This tutorial follows an antibody Fv, a heavy-chain and a light-chain variable domain, as its sequence is changed step by step against one target. The target is a tetratricopeptide repeat protein from Desulfocurvibacter africanus, and the sequence used may be only one domain of it. Repeats of this family fold into pairs of helices that often serve as docking surfaces for other proteins. Nobody has measured binding here: every structure and every outcome below is computed by a structure prediction model.

Target sequence: MRKFTICMLTAALYAMSAMACAGMNSYEAAEEHRQAGRCDEAVQEYTQAMEHPGSDHELARSYYFRSLCNEELGRIRPAYADAYAALRVSCYLAATERTRRTRPLSYVIGPAYCQREGPTRLERLGAGLPEQEAMALREQAEKELPKRILDVPLPE

Starting design: VH: EVQLVQSGAEVKKPGESLNISCKASGYTFTDYNIAWVRQLPGKGLEWMGIIFIDINHPRYSPSFQGQVTISADKSISTAYLQWRSLKASDSAVYYCARLSQSEFGFELWGRGTLVTVSS VL: QSVLTQPPSVSGAPGQRVTISCAGSSSNDLGKDPVYWYQQLPGTAPKLLIYGNDKRPSGVPDRFSGSKSGTSASLAITGLQAEDEADYYCQSVDFLSGQLGVFGTGTKVTVL

Co-folded model of the target and the binder:
């Protein structure tokens, strides 16, 4: 199979397709947009990256940074749902990465994020949400996560 | 050897820009994060911010947000602290430090960079 | 802009025990987050003495010990020696204020 992609451009797809045509995968494109402050484009590319994440670390980062971008755009409900999903993946990684003894856990996806920063961020983002709505957002996020991740309980 | 090597002392004037560096050696740069710590003359330690190297993501103390830029270049294992416009009150020693197995503890420190800003 | 509170100074004769308290800030009472301790000898960079409330890195003498009780942390130095004359800082995190490193005000230990 050839390794380059034939690109089709329309006015609406123009900016998104240009990123894909540069030889970047969706995650790399999202990271470039995020670092340039282009939050709306970053959200779109993180969403594509999550359909086939390259690793559970990439999945955790995608949720985390999509949450930050959605918050910057004033989209609190998606930011809350993504923050919850990032927490679930981070806690899964914290529980399972003990088998990778030669690599320290990164702050964003390590035990401290799972136990402290992630829950604190969720509390802040959810402060203005009715509890029933916050529960519904968490349930929606859970439907999109792999079952193996959901089998790891959140810390108390 | 595992170490952080900081750029040398700087003597600057108010309004000038500055970029000081922290070069890591002896370990995998992207496996750890680097923080910057200020020490004003005769004062204590102040956390300025951190760069999450693997994900290229800086976080700042509220007191330093907008005052400095923290960045890294993975290709040369180097973290940076930058000012666009120095003030006399920026005269201090600036340390870089690596987070380690304690996640929030600073196990490895550079020797510090003395920055003197005077007319 | 959170800081942790330490006494400005403590002193002791050689061989004595000294303790340094570390109290939380308005946005972090130290109850859930680990405390770290650093020694800064005159003219040098800080050095990690204690991590995770009470653990010593390799090479730190066992006369240095850390503890945390409720919302207060403490560093104890037993068998005080002349080379222990330094500044000591506690450190933790404050997730509510966004400070992923929060230092104490510092304590000067003087050996009499």
């Amino acid at each position: 199979m050839r390794k380059f992609t034939i690109c089709m451009l329309t006015a609406a797809l123009y900016a998104m397709s240009a990123m894909a045509c540069a030889g970047m995968n969706s995650y790399e494109a999202a990271e470039e947009h995020r670092q340039a402050g282009r939050c709306d484009e970053a959200v779109q590319e993180y969403t594509q990256a999550m359909e086939h994440p390259g690793s559970d670390h990439e999945l955790a980062r995608s949720y985390y940074f999509r949450s930050l971008c959605n918050e910057e755009l004033g989209r609190i409900r998606p930011a809350y749902a993504d923050a919850y999903a990032a927490l679930r993946v981070s806690c899964y990684l914290a529980a399972t990465e003990r088998t990778r003894r030669t690599r320290p856990l990164s702050y964003v996806i390590g035990p401290a994020y799972c136990q402290r920063e992630g829950p604190t961020r969720l509390e802040r983002l959810g402060a203005g949400l009715p509890e029933q709505e916050a529960m519904a957002l968490r349930e929606q996020a859970e439907k999109e996560l792999p079952k193996r991740i959901l089998d790891v309980p959140l810390p108390e | 050897e595992v170490q952080l090597v900081q750029s040398g002392a700087e003597v600057k004037k108010p309004g000038e820009s500055l970029n000081i560096s922290c070069k890591a050696s002896g370990y995998t740069f992207t496996d750890y994060n680097i923080a910057w710590v200020r020490q004003l003359p005769g004062k204590g330690l102040e956390w300025m911010g951190i760069i999450f190297i693997d994900i290229n993501h800086p976080r700042y103390s509220p007191s330093f947000q907008g005052q400095v830029t923290i960045s890294a270049d993975k290709s040369i294992s180097t973290a940076y602290l930058q000012w666009r416009s120095l003030k006399a009150s920026d005269s201090a020693v600036y340390y870089c430090a690596r987070l380690s197995q304690s996640e929030f503890g600073f196990e490895l420190w550079g020797r510090g960079t003395l920055v003197t800003v005077s007319s | 802009q959170s800081v942790l509170t330490q006494p400005p100074s403590v002193s002791g004769a050689p061989g004595q025990r000294v303790t340094i308290s570390c109290a939380g800030s308005s946005s972090n009472d130290l109850g859930k987050d680990p405390v770290y301790w650093y020694q800064q000898l005159p003219g040098t960079a800080p050095k990690l003495l204690i991590y995770g409330n009470d653990k010593r890195p390799s090479g730190v003498p066992d006369r240095f010990s850390g503890s945390k009780s409720g919302t207060s942390a403490s560093l104890a130095i037993t068998g005080l020696q002349a080379e222990d004359e330094a500044d000591y800082y506690c450190q933790s995190v404050d997730f509510l204020s966004g400070q992923l490193g929060v230092f104490g005000t510092g304590t000067k230990v003087t050996v009499l």

Residues are numbered sequentially along each chain shown, so antibody numbers may differ from the standard schemes.

In the starting model, the heavy chain makes most of the contacts. In CDR-H1, Asp31 pairs with target Arg103, and Tyr32 rests on target Pro104. In CDR-H2, Phe52, Asp54, Ile55, Asn56, His57 and Arg59 reach the helices, with Asp54 facing target Arg61 and Arg59 facing target Glu117. CDR-H3 adds Glu103 and Phe104 near target Pro111 and Ala112. The light chain covers the other side with Lys32 and Asp33 at target Arg116, and with Phe95, Leu96 and Leu100 from CDR-L3. The site is rich in arginine but also offers greasy and aromatic surface.

Each trial starts from the parent sequence, meaning the best design so far. A favored change is carried forward; otherwise the parent stays as it is. Try to guess each outcome from the chemistry first.

## Trial 1: light-chain Asp33

The substitution is light-chain Asp33 to Ala, in CDR-L1. Asp33 forms a salt bridge with target Arg116. The calculation disfavors the change, and the parent sequence stands. The model finds no dependable placement for the variant, so no new contacts can be read. A likely reason is that alanine has no charge to offer the arginine.

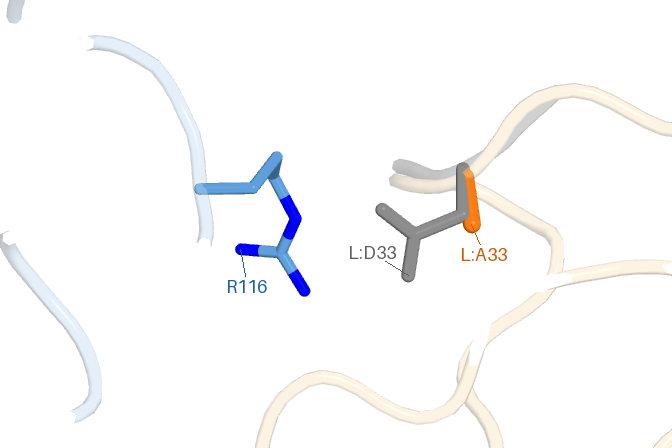
Light-chain Asp33 to Ala beside target Arg116, laid onto the earlier pose, with the old side chain gray, the new one orange and the target blue. Here and below, any dashes link polar atoms that lie close in one sampled model; the text follows the consensus of the predictions, so the two can differ.

## Trial 2: heavy-chain Phe104

Heavy-chain Phe104 to His is the substitution here, in CDR-H3. The phenylalanine packs against target Tyr107 and Ala112. By the model, the histidine variant is less likely to bind than the parent sequence. Its pose is too uncertain to show what His104 touches. Histidine is more polar than phenylalanine, which probably suits this greasy contact less well.

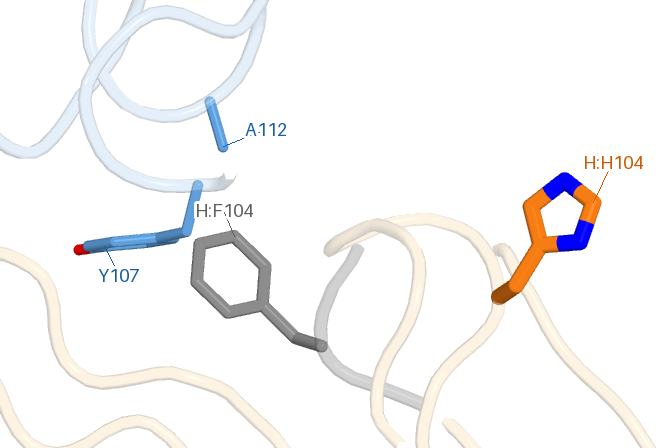
Heavy-chain Phe104 to His, laid onto the earlier pose, with target Tyr107 and Ala112.

## Trial 3: three contact residues

Three substitutions arrive together: heavy-chain Phe52 to Leu, light-chain Asp33 to Tyr and light-chain Phe95 to Asn. Phe52 packs on target Tyr107, Asp33 pairs with target Arg116, and Phe95 covers target Arg116, Glu117 and Thr120. The combination is disfavored by the calculation, and the parent sequence is kept. No trustworthy pose emerges. The set gives up one negative charge and two aromatic rings at the interface, but the trial cannot say which loss matters most.

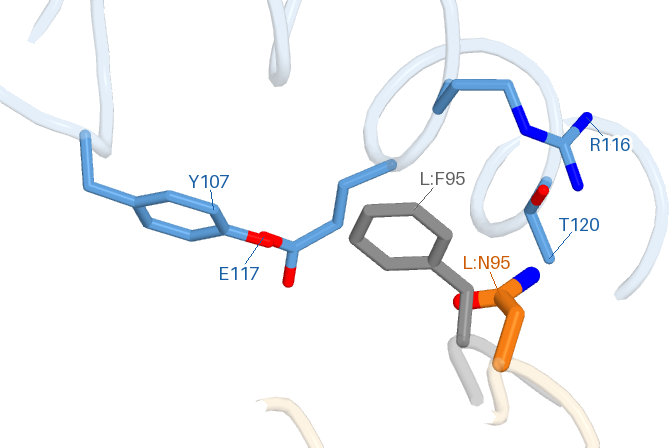
Light-chain Phe95 to Asn, laid onto the earlier pose, with target Tyr107, Arg116, Glu117 and Thr120.

## Trial 4: light-chain Phe95

Now light-chain Phe95 changes alone, to Lys. In the parent sequence its ring lies against target Arg116, Glu117 and Thr120. The result is a variant less likely to bind, by the model, with contacts that cannot be assigned reliably. Lysine replaces an aromatic ring with a positive charge near target Arg116, which is plausibly unwelcome.

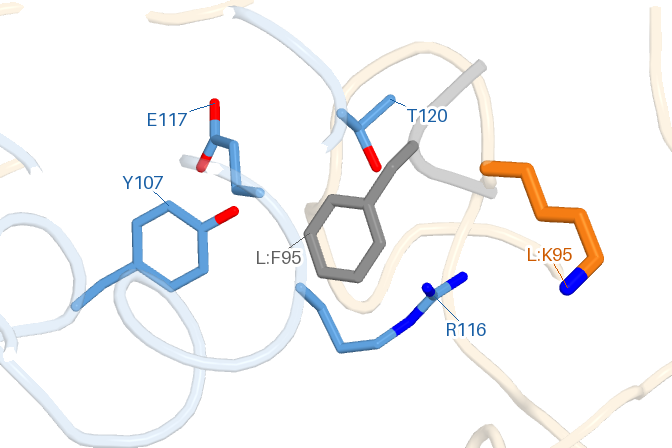
Light-chain Phe95 to Lys, laid onto the earlier pose, with target Tyr107, Arg116, Glu117 and Thr120.

## Trial 5: three positions at once

The substitutions are heavy-chain Arg59 to Tyr, light-chain Asp33 to Leu and light-chain Phe95 to Tyr. Arg59 makes a salt bridge with target Glu117, Asp33 makes one with target Arg116, and Phe95 packs on both of those residues and on target Thr120. Again the calculation disfavors the set, and the model does not settle on a pose. Two salt bridges lose their charged partners, a reasonable explanation for the set as a whole. Whether tyrosine alone would serve at position 95 stays open.

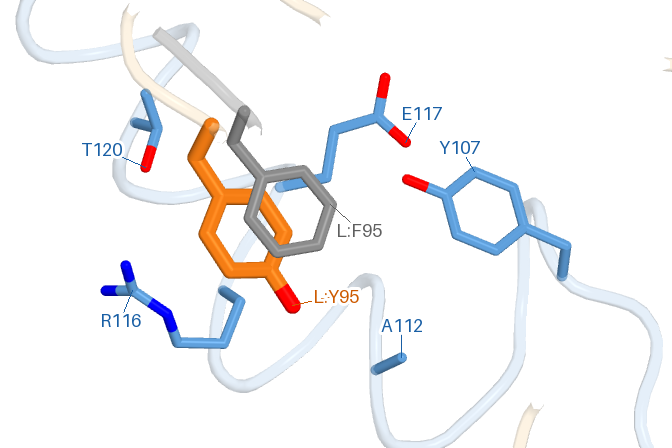
Light-chain Phe95 to Tyr, laid onto the earlier pose, with target Tyr107, Ala112, Arg116, Glu117 and Thr120.

## Trial 6: CDR-H2 and CDR-L3 together

This trial joins heavy-chain His57 to Tyr with light-chain Leu96 to Ser and light-chain Leu100 to His. His57 packs on target Phe65, Leu96 on target Thr120 and Leu100 on target Tyr107. Taken together, the three are less likely to bind, by the model, so none is adopted. With the pose unresolved, the contacts give no account of the result, and blame cannot be divided among the three.

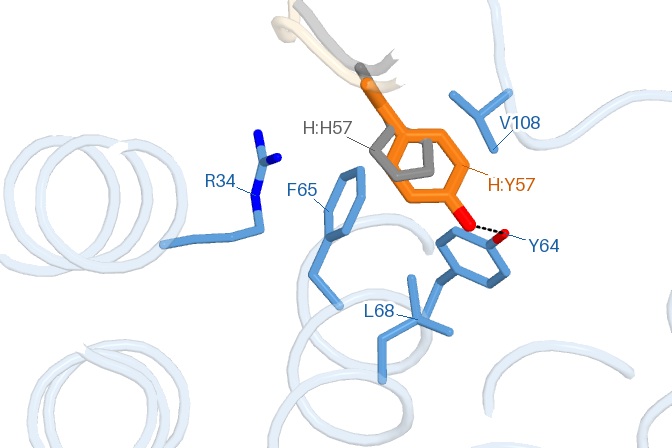
Heavy-chain His57 to Tyr, with target Arg34, Tyr64, Phe65, Leu68 and Val108.

## Trial 7: light-chain Gln99

Light-chain Gln99 to Trp tests a CDR-L3 residue with no steady contact to the target. Could a large aromatic side chain find one? The calculation disfavors it, and the parent sequence is unchanged. No reliable pose shows where Trp99 goes. Its bulk may be hard to fit in this loop, though the contacts cannot confirm that.

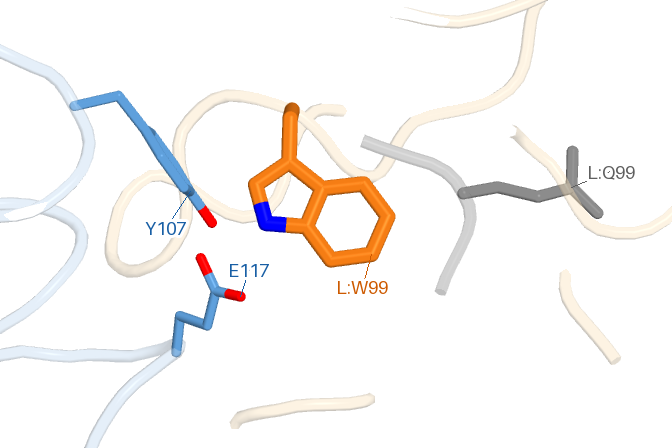
Light-chain Gln99 to Trp, laid onto the earlier pose, with target Tyr107 and Glu117.

## Trial 8: heavy-chain Asp54

The substitution is heavy-chain Asp54 to Leu, in CDR-H2, where the aspartate forms a salt bridge with target Arg61. The leucine variant is less likely to bind, by the model, and its placement is not dependable. Leucine is similar in size but uncharged, so the probable cost is the lost pairing with arginine.

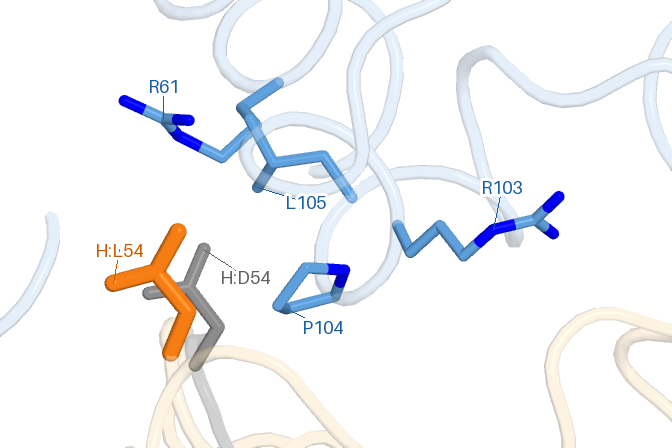
Heavy-chain Asp54 to Leu, with target Arg61, Arg103, Pro104 and Leu105.

## Trial 9: light-chain Leu96

Light-chain Leu96 to Ser, seen earlier as part of a set, is now tried alone. Leu96 packs on target Thr120. This time the substitution is favored by the calculation, and Ser96 joins the parent sequence.

The new contacts do not explain the gain. Ser96 makes only slight contact with Thr120, the whole pose shifts, heavy-chain Ile55 leaves target Val108, and heavy-chain Glu103 loses its contacts with target Ala112. The lesson is modest: Leu96 is not essential in the model, and the earlier failure probably owes more to its companions or to the combination.

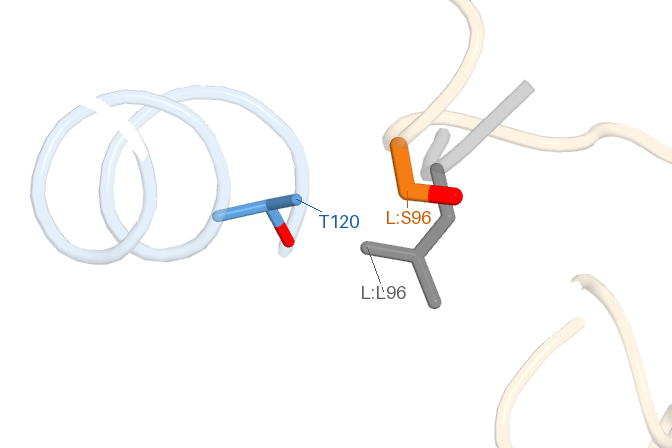
Light-chain Leu96 to Ser, with target Thr120.

## Trial 10: heavy-chain Ile55

Heavy-chain Ile55 to Lys places a charge in CDR-H2. Ile55 packs on target Arg61 and Phe65, while its backbone hydrogen-bonds to target Arg34. The calculation strongly disfavors the lysine, and no confident arrangement replaces the old one. A positive side chain near two target arginines probably meets repulsion where isoleucine is neutral.

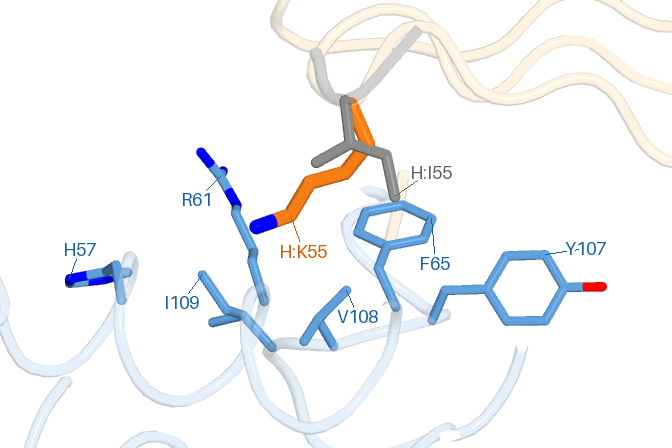
Heavy-chain Ile55 to Lys, laid onto the earlier pose, with target His57, Arg61, Phe65, Tyr107, Val108 and Ile109.

## Trial 11: light-chain Phe95 again

Light-chain Phe95 to Met keeps a greasy side chain but removes the ring that packs on target Arg116, Glu117 and Thr120. By the model, this variant is much less likely to bind than the parent sequence. The pose is again unresolved. Since methionine is also hydrophobic, the aromatic ring itself may be what matters.

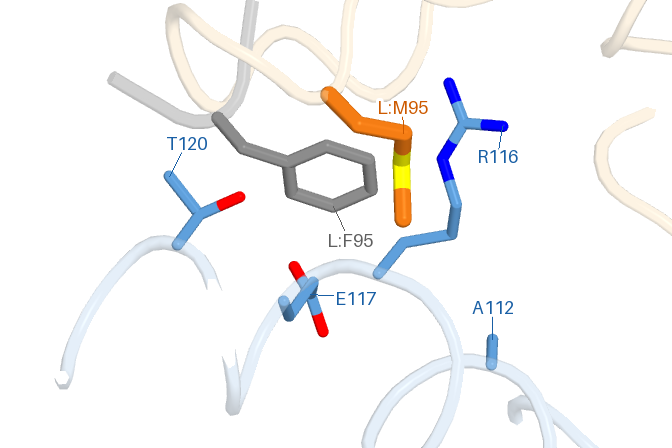
Light-chain Phe95 to Met, with target Ala112, Arg116, Glu117 and Thr120.

## Trial 12: heavy-chain Pro58

Heavy-chain Pro58 to Ile alters a CDR-H2 residue that has no steady contact with the target. It sits between two that do, His57 and Arg59. The calculation strongly favors the change, and Ile58 is carried forward.

Ile58 makes no steady contact either. Instead, its neighbor His57 gains a hydrogen bond to target Tyr64 and packs on it, while light-chain Leu100 gives up target Tyr107. Proline restricts the backbone, so removing it may let His57 settle better.

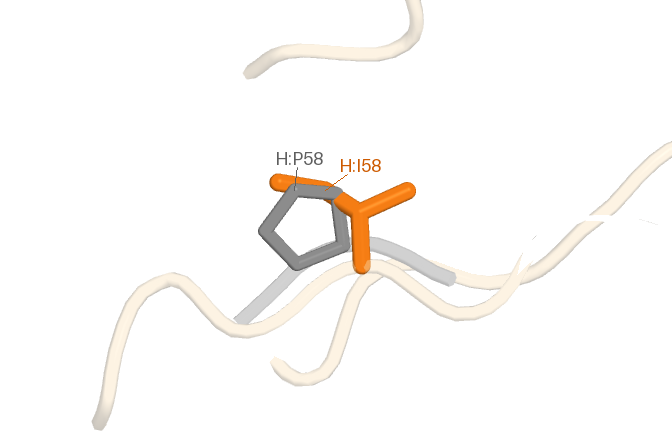
Heavy-chain Pro58 to Ile, with no target residue near enough to be drawn.

## Trial 13: light-chain Phe95, arginine

Light-chain Phe95 to Arg is tried in the new parent sequence, where the phenylalanine still packs on target Arg116, Glu117 and Thr120. The variant is much less likely to bind, by the model, and yields no reliable contacts. As with lysine, a ring gives way to a positive charge beside target Arg116, and the nearby Glu117 does not appear to compensate.

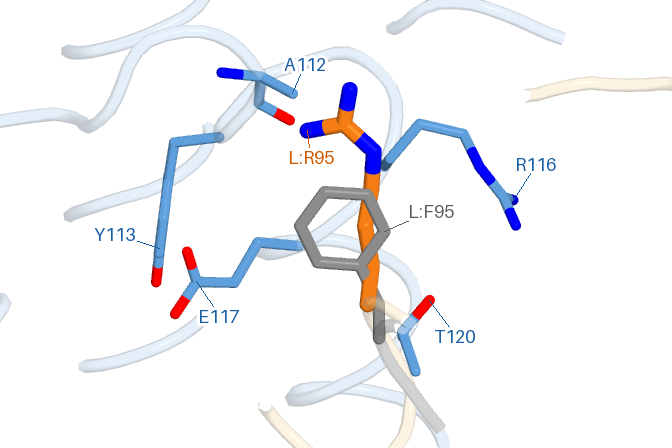
Light-chain Phe95 to Arg, laid onto the earlier pose, with target Ala112, Tyr113, Arg116, Glu117 and Thr120.

## Trial 14: heavy-chain His57

The substitution is heavy-chain His57 to Ile. His57 now hydrogen-bonds to target Tyr64 and packs on target Tyr64, Phe65 and Tyr107. Isoleucine is strongly disfavored by the calculation, and the model loses its confident pose. Isoleucine can still pack, but its side chain can neither hydrogen-bond nor offer an aromatic ring, which likely accounts for the drop.

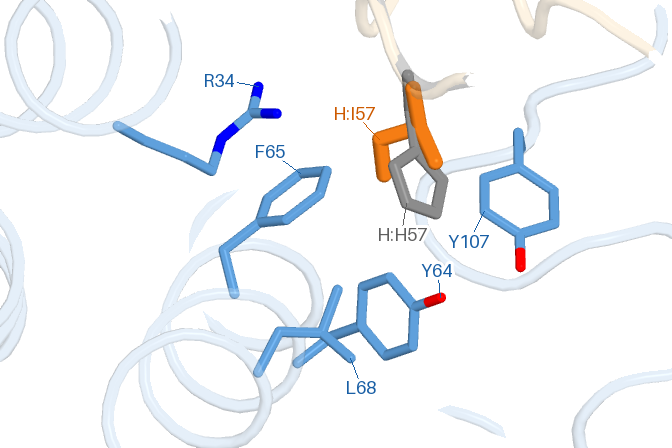
Heavy-chain His57 to Ile, laid onto the earlier pose, with target Arg34, Tyr64, Phe65, Leu68 and Tyr107.

## Trial 15: one contact and two quiet positions

Heavy-chain Phe52 to Tyr, heavy-chain Gly105 to Ala and light-chain Pro34 to Ser come together. Phe52 packs on target Tyr107; Gly105 and Pro34 have no steady target contact. The set is less likely to bind, by the model, and the parent sequence is retained.

None of the three new residues holds a steady contact. The hydrogen bonds from heavy-chain His57 to target Tyr64 and from heavy-chain Arg59 to target Tyr107 also disappear. Those losses fit the outcome, but do not show which substitution causes them.

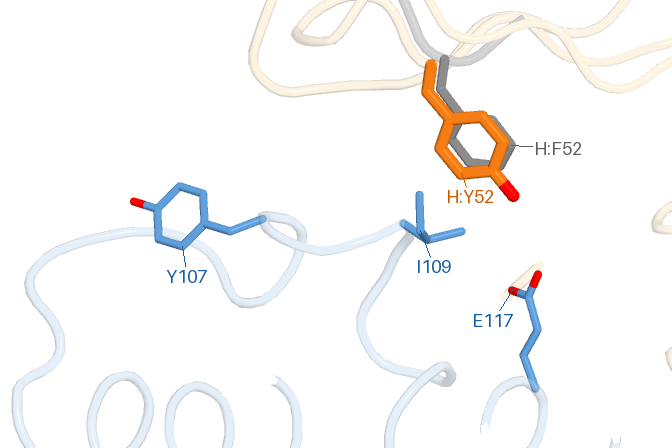
Heavy-chain Phe52 to Tyr, with target Tyr107, Ile109 and Glu117.

## Trial 16: heavy-chain Arg59

Heavy-chain Arg59 to His changes a residue that pairs with target Glu117 and hydrogen-bonds to target Tyr107. The calculation strongly disfavors it. His59 reaches nothing steadily, and nearby contacts go too: the Ile55 backbone bond to target Arg34 and His57's contacts with target Tyr64. Histidine is shorter and often uncharged, so it is probably a weaker partner for the glutamate.

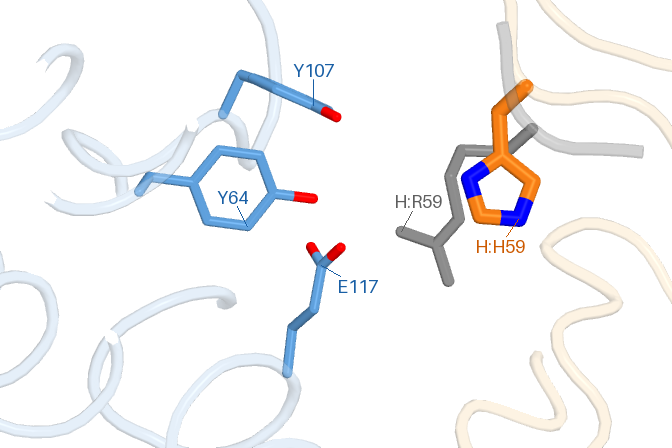
Heavy-chain Arg59 to His, with target Tyr64, Tyr107 and Glu117.

## Trial 17: three heavy-chain positions

The substitutions are heavy-chain Phe52 to Tyr, Ser100 to Pro and Gly105 to Ala. Phe52 packs on target Tyr107, while Ser100 and Gly105 lack steady contacts. This set is favored by the calculation, and all three changes enter the parent sequence.

The pose shifts. Tyr52 now packs on target Ile109 and Gly110, the other two still touch nothing steadily, and Arg59 loses its hydrogen bond to target Tyr107. Compared with Trial 15, Pro100 is present and light-chain Pro34 is untouched; either difference, or both, could explain the contrast.

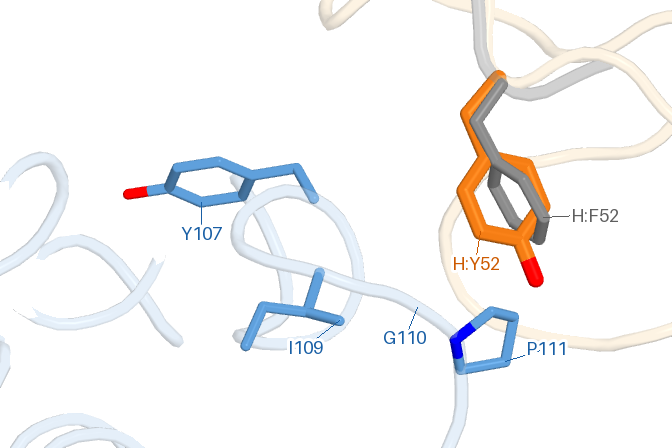
Heavy-chain Phe52 to Tyr, with target Tyr107, Ile109, Gly110 and Pro111.

## The final design

The last parent sequence is the overall best, and the calculation strongly favors it over the start. It carries heavy-chain Phe52 to Tyr, Pro58 to Ile, Ser100 to Pro and Gly105 to Ala, plus light-chain Leu96 to Ser.

Final design: VH: EVQLVQSGAEVKKPGESLNISCKASGYTFTDYNIAWVRQLPGKGLEWMGIIYIDINHIRYSPSFQGQVTISADKSISTAYLQWRSLKASDSAVYYCARLPQSEFAFELWGRGTLVTVSS VL: QSVLTQPPSVSGAPGQRVTISCAGSSSNDLGKDPVYWYQQLPGTAPKLLIYGNDKRPSGVPDRFSGSKSGTSASLAITGLQAEDEADYYCQSVDFSSGQLGVFGTGTKVTVL

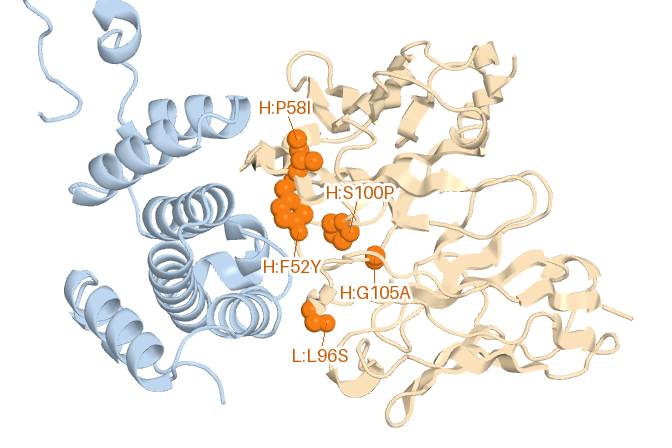
The whole final complex, with the target pale blue, the binder pale orange and the side chains that differ from the start as orange spheres.

## What this target wants from a binder

The predictions favor charges that complement the target's own. Light-chain position 33 should be acidic to meet target Arg116: alanine fails there alone, and tyrosine and leucine fail within sets. Heavy-chain position 54 also favors an acid, and in the final model Asp54 pairs with target Arg103 rather than Arg61. Heavy-chain position 59 favors arginine, opposite target Glu117.

Light-chain position 95 favors phenylalanine. Lysine, arginine and methionine each fail alone; asparagine and tyrosine fail only in company, so their verdicts are less certain. Heavy-chain position 57 favors histidine, which can both bond to target Tyr64 and pack, while position 55 favors a neutral, greasy side chain over lysine. Phenylalanine is preferred to histidine at heavy-chain position 104. Tyrosine is acceptable at heavy-chain position 52 in the right company, though its own contribution is not isolated.

Avoid adding positive charge beside the target's arginines, removing an acid that pairs with one, or forcing bulk into position 99 of the light chain. Residues without contacts still deserve attention: the change at heavy-chain Pro58 is strongly favored although the new side chain touches nothing steadily. All of this is what the model prefers, and only experiments can show whether any of these designs binds.